# Swaps in a minibinder against a Clostridium nitrogenase iron-molybdenum cofactor biosynthesis protein

Target sequence: MNVIKKHMLHKAIKKFDYGDLVNLPLSLQDTCVLAIGPKSCIRIFYFQAKKKNYNNKLYMLPVSEIQLISAEHLKLFEQAVEEIFNRSNYKNLIVLIMCSDIILGNNFESVIRYLEKKHNKNIKLFKRGPLVDNMMCPKERMISIVDSLY

Starting binder, 93 residues: SDAERAESIRDRLAARVRAAAAESGESPSSIFVFLLLQPDGGWLITIRSDDGVRVVIDADDVEAIMRERGASDDDELVDAIFDLYLEEAREQR

The predicted pose of the binder on its target:
Amino acid sequence: MNVIKKHMLHKAIKKFDYGDLVNLPLSLQDTCVLAIGPKSCIRIFYFQAKKKNYNNKLYMLPVSEIQLISAEHLKLFEQAVEEIFNRSNYKNLIVLIMCSDIILGNNFESVIRYLEKKHNKNIKLFKRGPLVDNMMCPKERMISIVDSLY
Amino acid sequence: SDAERAESIRDRLAARVRAAAAESGESPSSIFVFLLLQPDGGWLITIRSDDGVRVVIDADDVEAIMRERGASDDDELVDAIFDLYLEEAREQR
């Protein structure tokens, strides 16, 4: 029920640790996370999720140097999301784009709109990197995204 | 580590796919090779085509493929995985 889901969200927000960005969305029943980026940029989320035993709800798509040079990562993103939706029943996906200054020129929004309509799912972007506009702190931005889903 | 081996296999498999496309004279490949990692060392390597041909390999599949196809190293494993993809593609026609 929506009332029960809102109550669970509020409890999760109270426990949300700023340094543990992925575990707020991972603590929610209907939500999984895809982290995309160079291996060095996404490694932290591996450790964060491992600590909280949310291992089966986090997917990491490490993009190699060859794939970046070939500009394949937008297509690989699309196909990886297809695979995640083929393997799972989550209603919500949060996409973490790390080191986004490397991939900021890609049109992820158009691909996301297509995938949302095709699969009847909610997909939200969270971009992090030195070139990202940080009008809100990362904790507040993640809370806002998750609140919009519930 | 298992993640490092999986990344090496992904890279070699992607190179194998690119080589096959170059030999056939095909422009940008409609065959996608990617690695999905999960915490605790779980991983999946996927070959997917636009038209729905799909092969997914995890660590247990690697051991089975090496045994059944006689692959003695990762280069032979990559060739065996790509052969499985081609076999799947033929069967779906």
């Amino acid at each position: 029920m929506n009332v029960i889901k809102k109550h669970m969200l509020h409890k999760a927000i109270k426990k949300f640790d700023y340094g543990d960005l992925v575990n707020l969305p991972l603590s929610l029943q209907d939500t999984c996370v895809l982290a995309i980026g160079p291996k060095s940029c996404i490694r932290i989320f591996y450790f964060q999720a491992k600590k909280k035993n949310y291992n089966n709800k986090l997917y990491m798509l490490p993009v190699s140097e060859i794939q970046l040079i070939s500009a394949e990562h937008l297509k690989l993103f699309e196909q990886a999301v297809e695979e995640i939706f083929n393997r799972s029943n989550y209603k919500n996906l949060i996409v973490l784009i790390m080191c986004s200054d490397i991939i900021l020129g890609n049109n992820f929004e158009s691909v996301i709109r297509y995938l949302e309509k095709k699969h009847n799912k909610n997909i939200k972007l969270f971009k992090r990197g030195p070139l990202v506009d940080n009008m809100m702190c990362p904790k507040e931005r993640m809370i806002s995204i998750v609140d919009s889903l519930y | 580590s298992d993640a490092e081996r999986a990344e090496s296999i992904r890279d070699r498999l992607a190179a194998r796919v690119r080589a096959a496309a170059a030999e056939s004279g095909e422009s940008p490949s409609s065959i996608f090779v990617f690695l999905l990692l999960q915490p605790d060392g779980g991983w999946l390597i996927t070959i997917r085509s636009d038209d729905g041909v799909r092969v997914v390999i995890d660590a247990d599949d690697v051991e089975a493929i090496m045994r059944e196809r006689g692959a003695s190293d990762d280069d032979e494993l990559v060739d065996a995985i790509f052969d499985l993809y081609l076999e799947e593609a033929r069967e779906q026609r």

The site centres on the target's strand L58–P62 and a neighbouring helix bearing K75, L76, Q79, A80, E83 and R87. The binder's first strand pairs with that strand and lays side chains against the helix, while its first helix reaches target K39 and P62. Residues below are the binder's unless marked as the target's. Every structure, gain, loss and tie here is computed, not measured.

## Round 1: L36A

Were the binder to carry L36A, how would it fare against the starting design?

Result: Likely far worse. On the first strand, L36 rests against target Y59 and E83. With alanine, the binder cannot be placed reliably, suggesting that a methyl group is too small to fill this space.

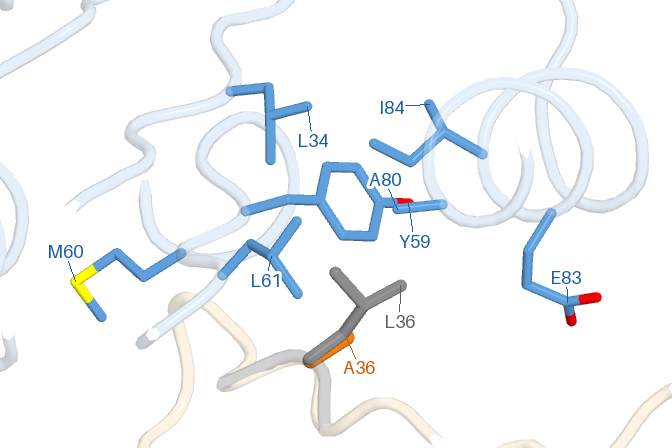
L36A is overlaid on the earlier pose near target Y59 and E83, with the old side chain gray, the new one orange and target residues blue. These views use one predicted model apiece and draw its polar contacts as dashes; a bond that most other predictions lack is treated as absent in the text.

## Round 2: F34K/Q38D

Does F34K/Q38D weaken or strengthen the binder's grip?

Result: It is predicted to weaken it greatly, and no dependable complex emerges. On the first strand, F34 lies against target L61, L76, Q79, A80 and E83, while Q38 grazes target L58 and Y59. Burying lysine's charge is a plausible cost, though the aspartate may contribute.

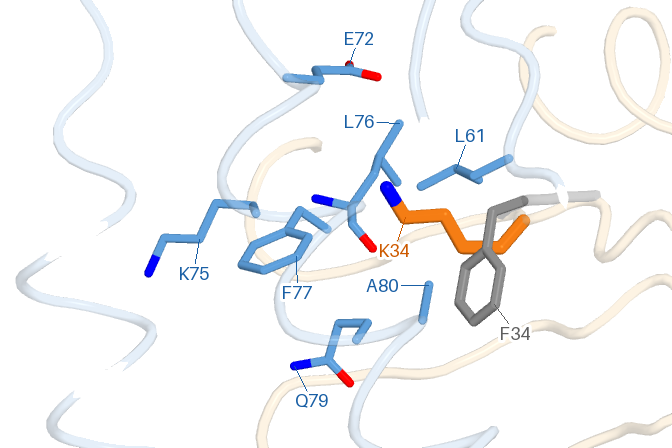
F34K is overlaid on the earlier pose among target L61, L76 and A80.

## Round 3: F34T/P39L/D40Y

Does F34T/P39L/D40Y raise binding?

Result: No, predicted binding falls sharply, and the binder's placement becomes uncertain. Small, polar threonine probably covers little of F34's hydrophobic patch. The following loop also changes, at P39, which touched target L58, and D40, which had no steady partner, so the blame cannot be assigned.

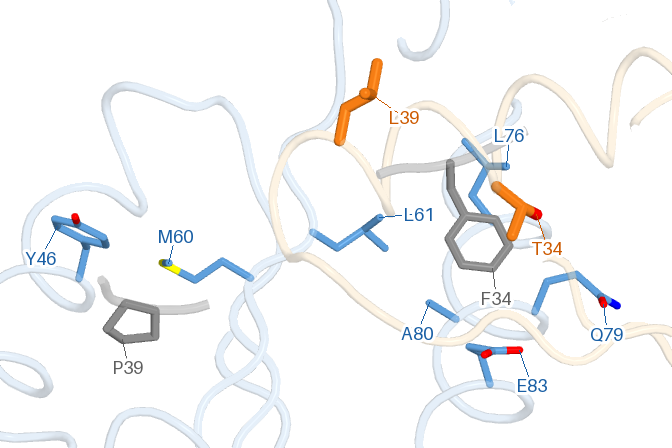
F34T/P39L is overlaid on the earlier pose near target Y46, M60, L61 and L76.

## Round 4: F32W/F34L/L36Y

Does F32W/F34L/L36Y reduce binding?

Result: Yes, by a large predicted margin, with no trustworthy pose. All three residues face the target's helix, F32 meeting its K75, L76 and Q79. Larger rings at 32 and 36 may crowd this face, but no swap is tested separately.

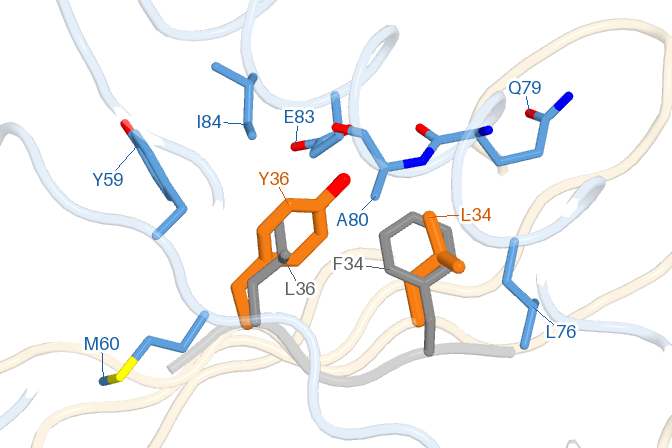
F34L/L36Y is overlaid on the earlier pose beside target Y59, L76 and E83.

## Round 5: E7Q/L37V/G41V

How would E7Q/L37V/G41V compare with the best design so far?

Result: Likely on par, so the starting design stays. The first helix loses E7's salt bridge to target K39. V37 keeps the backbone hydrogen bond to target M60 but gives up leucine's packing on target M60 and P62. New contacts may compensate: V41 meets target N56, and D40 hydrogen-bonds to target Y46.

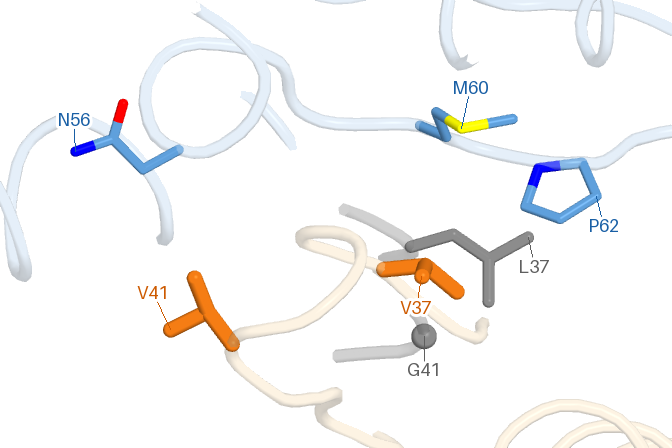
L37V/G41V is shown with target N56, M60 and P62.

## Round 6: F32I/L37M

Does F32I/L37M loosen or tighten the grip?

Result: It is predicted to tighten it greatly, and both swaps are carried forward. These first-strand positions keep their partners: target K75, L76 and Q79 for I32, and target M60 and P62 for M37. S29 gains a backbone hydrogen bond to target K75, and P39 reaches target M60. Strand-favoring isoleucine and flexible methionine may seat the strand better, though their shares are unknown.

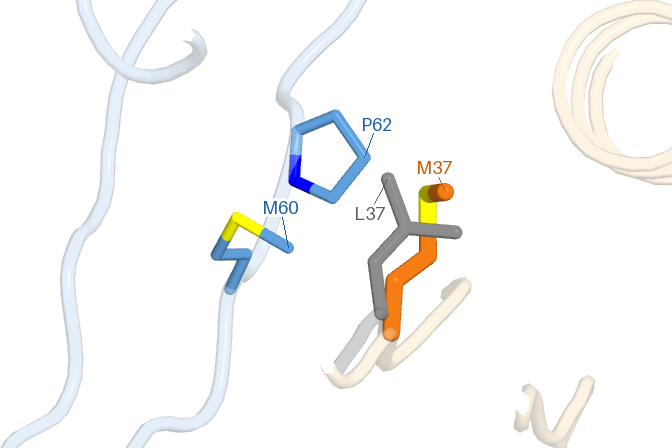
L37M is shown beside target M60 and P62.

## Round 7: R48L

Does R48L increase binding?

Result: No, it lowers predicted binding. On the second strand, R48 both touches target Q79 and hydrogen-bonds to it. Leucine still touches it but cannot form the bond, suggesting that arginine's polar tip matters.

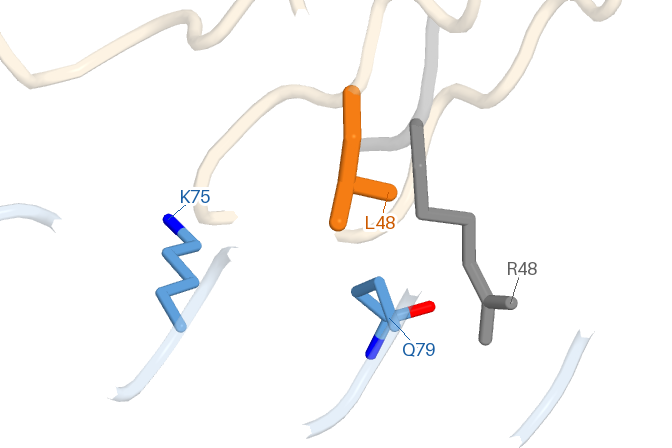
R48L is shown with target K75 and Q79.

## Round 8: P39F/V56K

Does P39F/V56K cost any binding?

Result: Yes, the computed loss is large. Loop residue P39 nestles among target Y46, N55, L58 and M60, and phenylalanine lets go of the target's L58 and M60. On the third strand, K56 turns a glancing contact with target E83 into a salt bridge, which does not rescue the pair. Compact, rigid proline may shape the loop better.

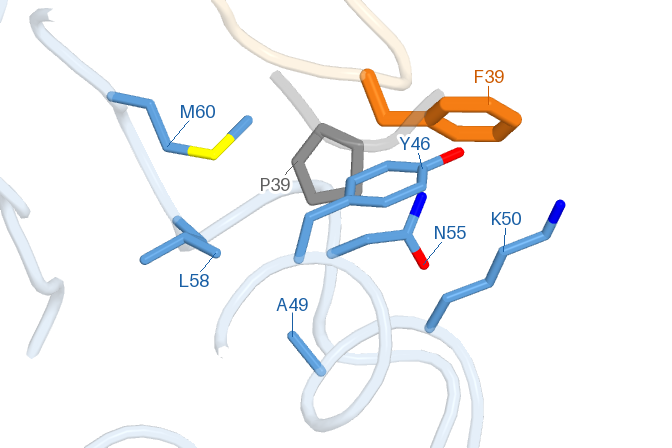
P39F is shown with target Y46, N55, L58 and M60.

## Round 9: I32L/F34E/D50Y

How would the binder fare with I32L/F34E/D50Y?

Result: Likely far worse than the best design so far, with no reliable placement. Glutamate brings charge to the patch around target L61 and L76, and tyrosine removes the charge that paired loop residue D50 with target K75. Either could hurt, as could the altered branching at 32.

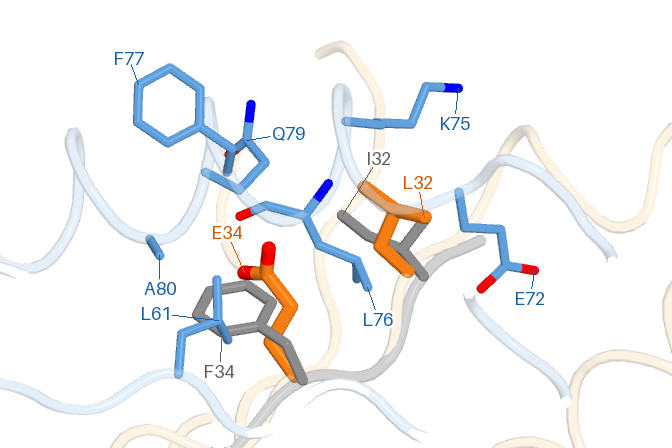
I32L/F34E is overlaid on the earlier pose near target L61, K75 and L76.

## Round 10: E7Y/P39M

Is the grip weaker or stronger with E7Y/P39M?

Result: Much weaker, as modelled. Y7 leans on target K39 and P62 but cannot replace the salt bridge. Of proline's partners, M39 retains only target Y46. Both the lost charge pair and the looser loop may matter.

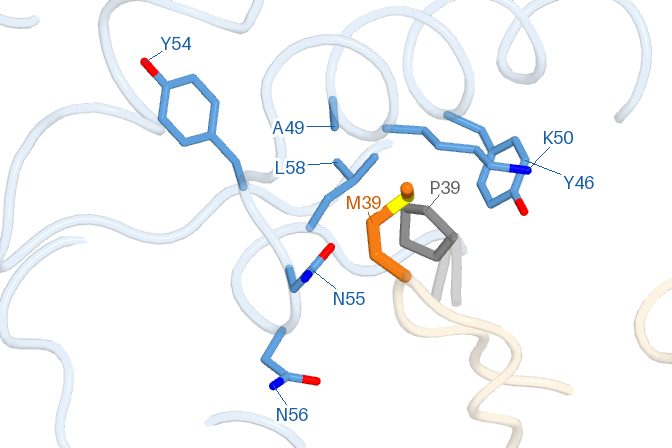
P39M is shown with target Y46, N55 and L58.

## Round 11: E4Q/R10Q/R54A

Does E4Q/R10Q/R54A improve binding?

Result: No, expected binding drops steeply. In the first helix, position 4 loses a faint contact with target K39, and position 10 its hydrogen bond to the backbone of target P62. On the third strand, alanine removes R54's salt bridge to target E83. The arginines' reach and charge seem the likelier losses.

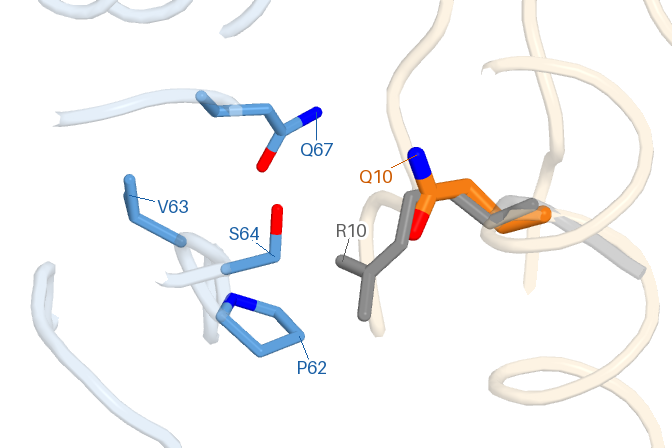
R10Q is shown near target P62 and Q67.

## Round 12: S29A/L36Q

Does S29A/L36Q lower binding?

Result: Yes, severely in the prediction, leaving the pose unresolved. Loop residue S29 bonded to target K75 through backbone, a link alanine could in principle keep. L36 sat against target L61, A80 and E83, so polar glutamine in that partly greasy space is the stronger suspect.

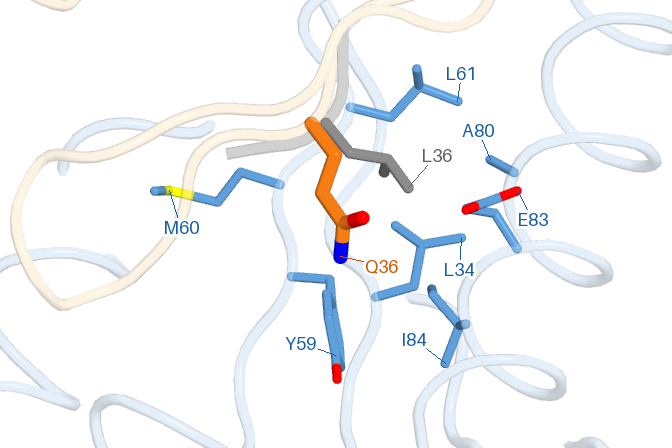
L36Q is overlaid on the earlier pose among target L61, A80 and E83.

## Round 13: R18H/Q38S

Where would R18H/Q38S stand against the best design so far?

Result: Likely worse. Histidine loses the first helix's salt bridge to target E72. Q38 lay against target Y59 and hydrogen-bonded to the backbone of target N56, whereas serine only brushes the target's strand. Both replacements may be too short.

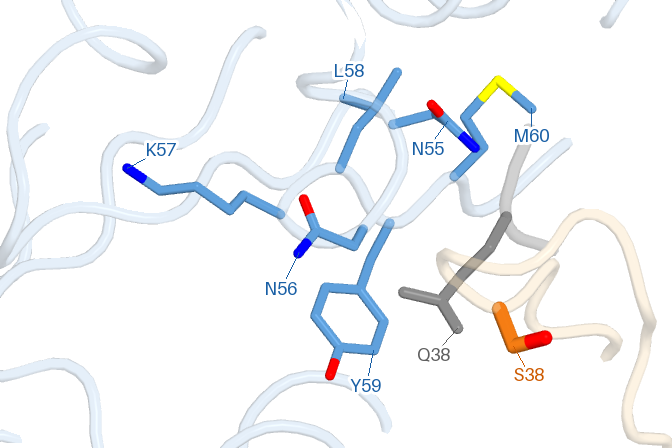
Q38S is shown with target N56, L58 and Y59.

## Round 14: G42S

Does G42S weaken or strengthen the grip?

Result: It strengthens the predicted grip and is kept. Neither residue at this second-strand position touches the target steadily, so direct contacts do not explain the gain. Serine may stiffen the nearby turn: Q38 gains a hydrogen bond to the backbone of target L58. Farther away, S29 now meets target E72.

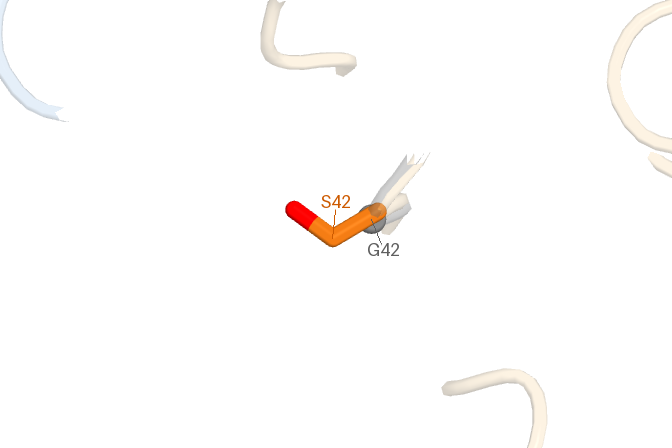
G42S is shown with no target residue near enough to draw.

## Round 15: E7D/P28A/R54S

Does E7D/P28A/R54S raise binding?

Result: No, computed binding falls a long way. Aspartate keeps E7's charge but loses the salt bridge to target K39, presumably for lack of reach. Serine gives up R54's bridge to target E83, and loop residue 28 loses a light touch on target E72. The effects cannot be separated.

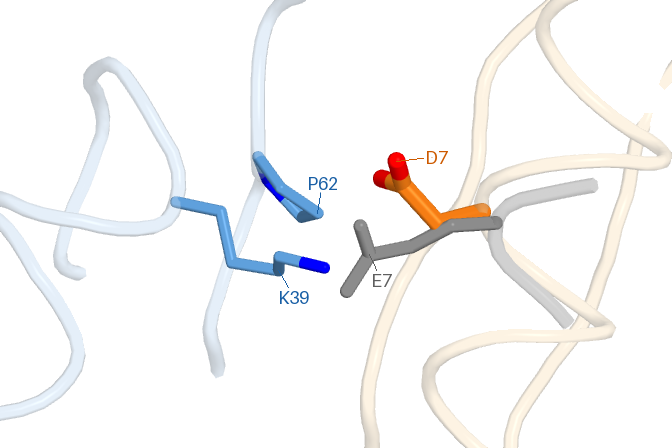
E7D is shown with target K39 and P62.

## Round 16: A22E/F34L/L44Q

Does A22E/F34L/L44Q reduce binding?

Result: No, predicted binding increases, and all three swaps are kept. L34 holds phenylalanine's contacts with target L76, Q79 and A80 and adds target L61. On the second strand, L44 only rested against target R87, whereas glutamine's amide hydrogen-bonds to target E83 and R87, plausibly a better match for that charged surface. E22, in the first helix, has no steady partner. No single swap earns the credit, but leucine at 34 is evidently tolerated here, despite round 4.

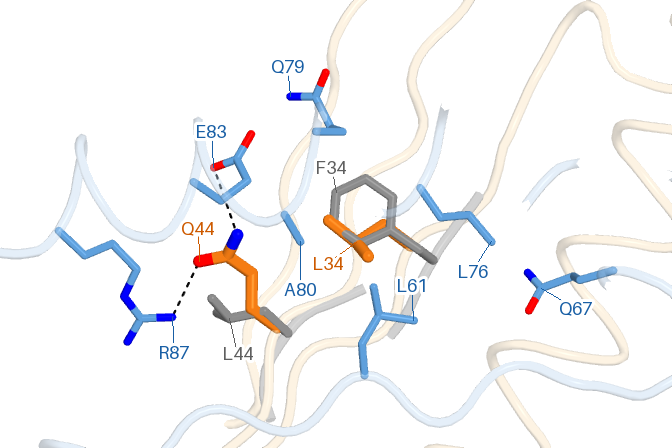
F34L/L44Q is shown with target L61, L76, E83 and R87.

## Round 17: R10N/L34H/R54H

Were the binder to carry R10N/L34H/R54H, how would it fare?

Result: Likely worse than the best design so far. Asparagine loses R10's bond to the backbone of target P62, and H54 offers target E83 a hydrogen bond in place of a salt bridge. H34 keeps leucine's partners, though its polar ring may suit them less.

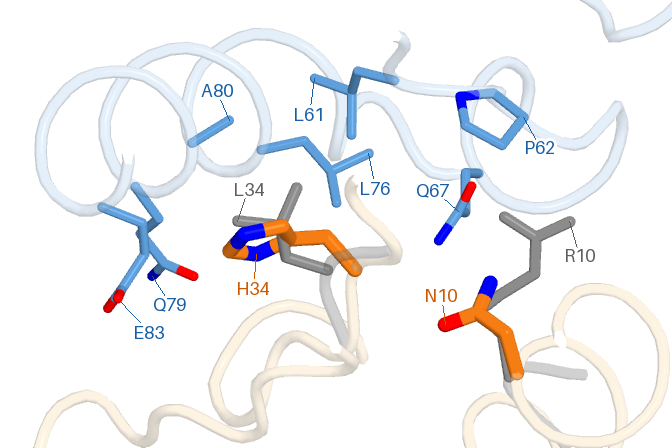
R10N/L34H is shown with target L61, P62, L76 and A80.

## What does this target want from a binder?

The best design overall comes from round 16. It carries A22E/F32I/F34L/L37M/G42S/L44Q and is predicted to bind far better than the start.

Final sequence: SDAERAESIRDRLAARVRAAAEESGESPSSIIVLLLMQPDGSWQITIRSDDGVRVVIDADDVEAIMRERGASDDDELVDAIFDLYLEEAREQR

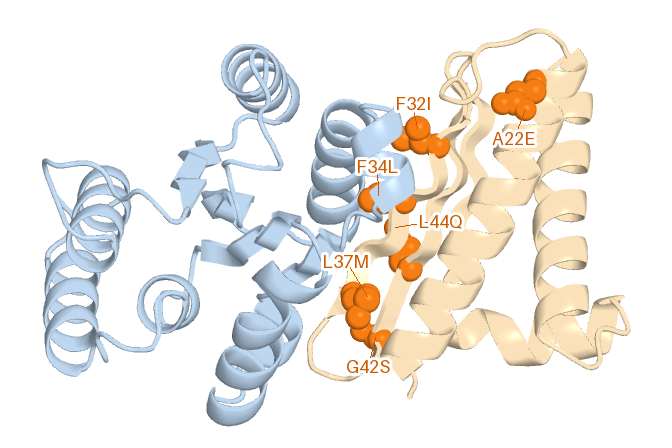
The final complex shows the target in pale blue and the binder in pale orange, with side chains that differ from the start as orange spheres.

The predictions favor a hydrophobic first strand paired with the backbone of target M60. Isoleucine at 32 and leucines at 34 and 36 cover the patch around target L61, L76 and A80, while methionine at 37 lies over target M60 and P62. Glutamine at 38, proline at 39 and serine at 42 suit the turn that follows.

Around this core, they favor long polar side chains: E7 for target K39, R10 for the backbone of target P62, R18 for target E72, R48 for target Q79, R54 for target E83, and Q44 for target E83 and R87. D50 adds a charge pair with target K75.

They discourage charge at 34, small or polar residues at 36, bulky replacements for P39, and shortening the polar side chains that reach the target. Only positions 36, 42 and 48 are tested alone, so the other preferences are inferred from combined swaps.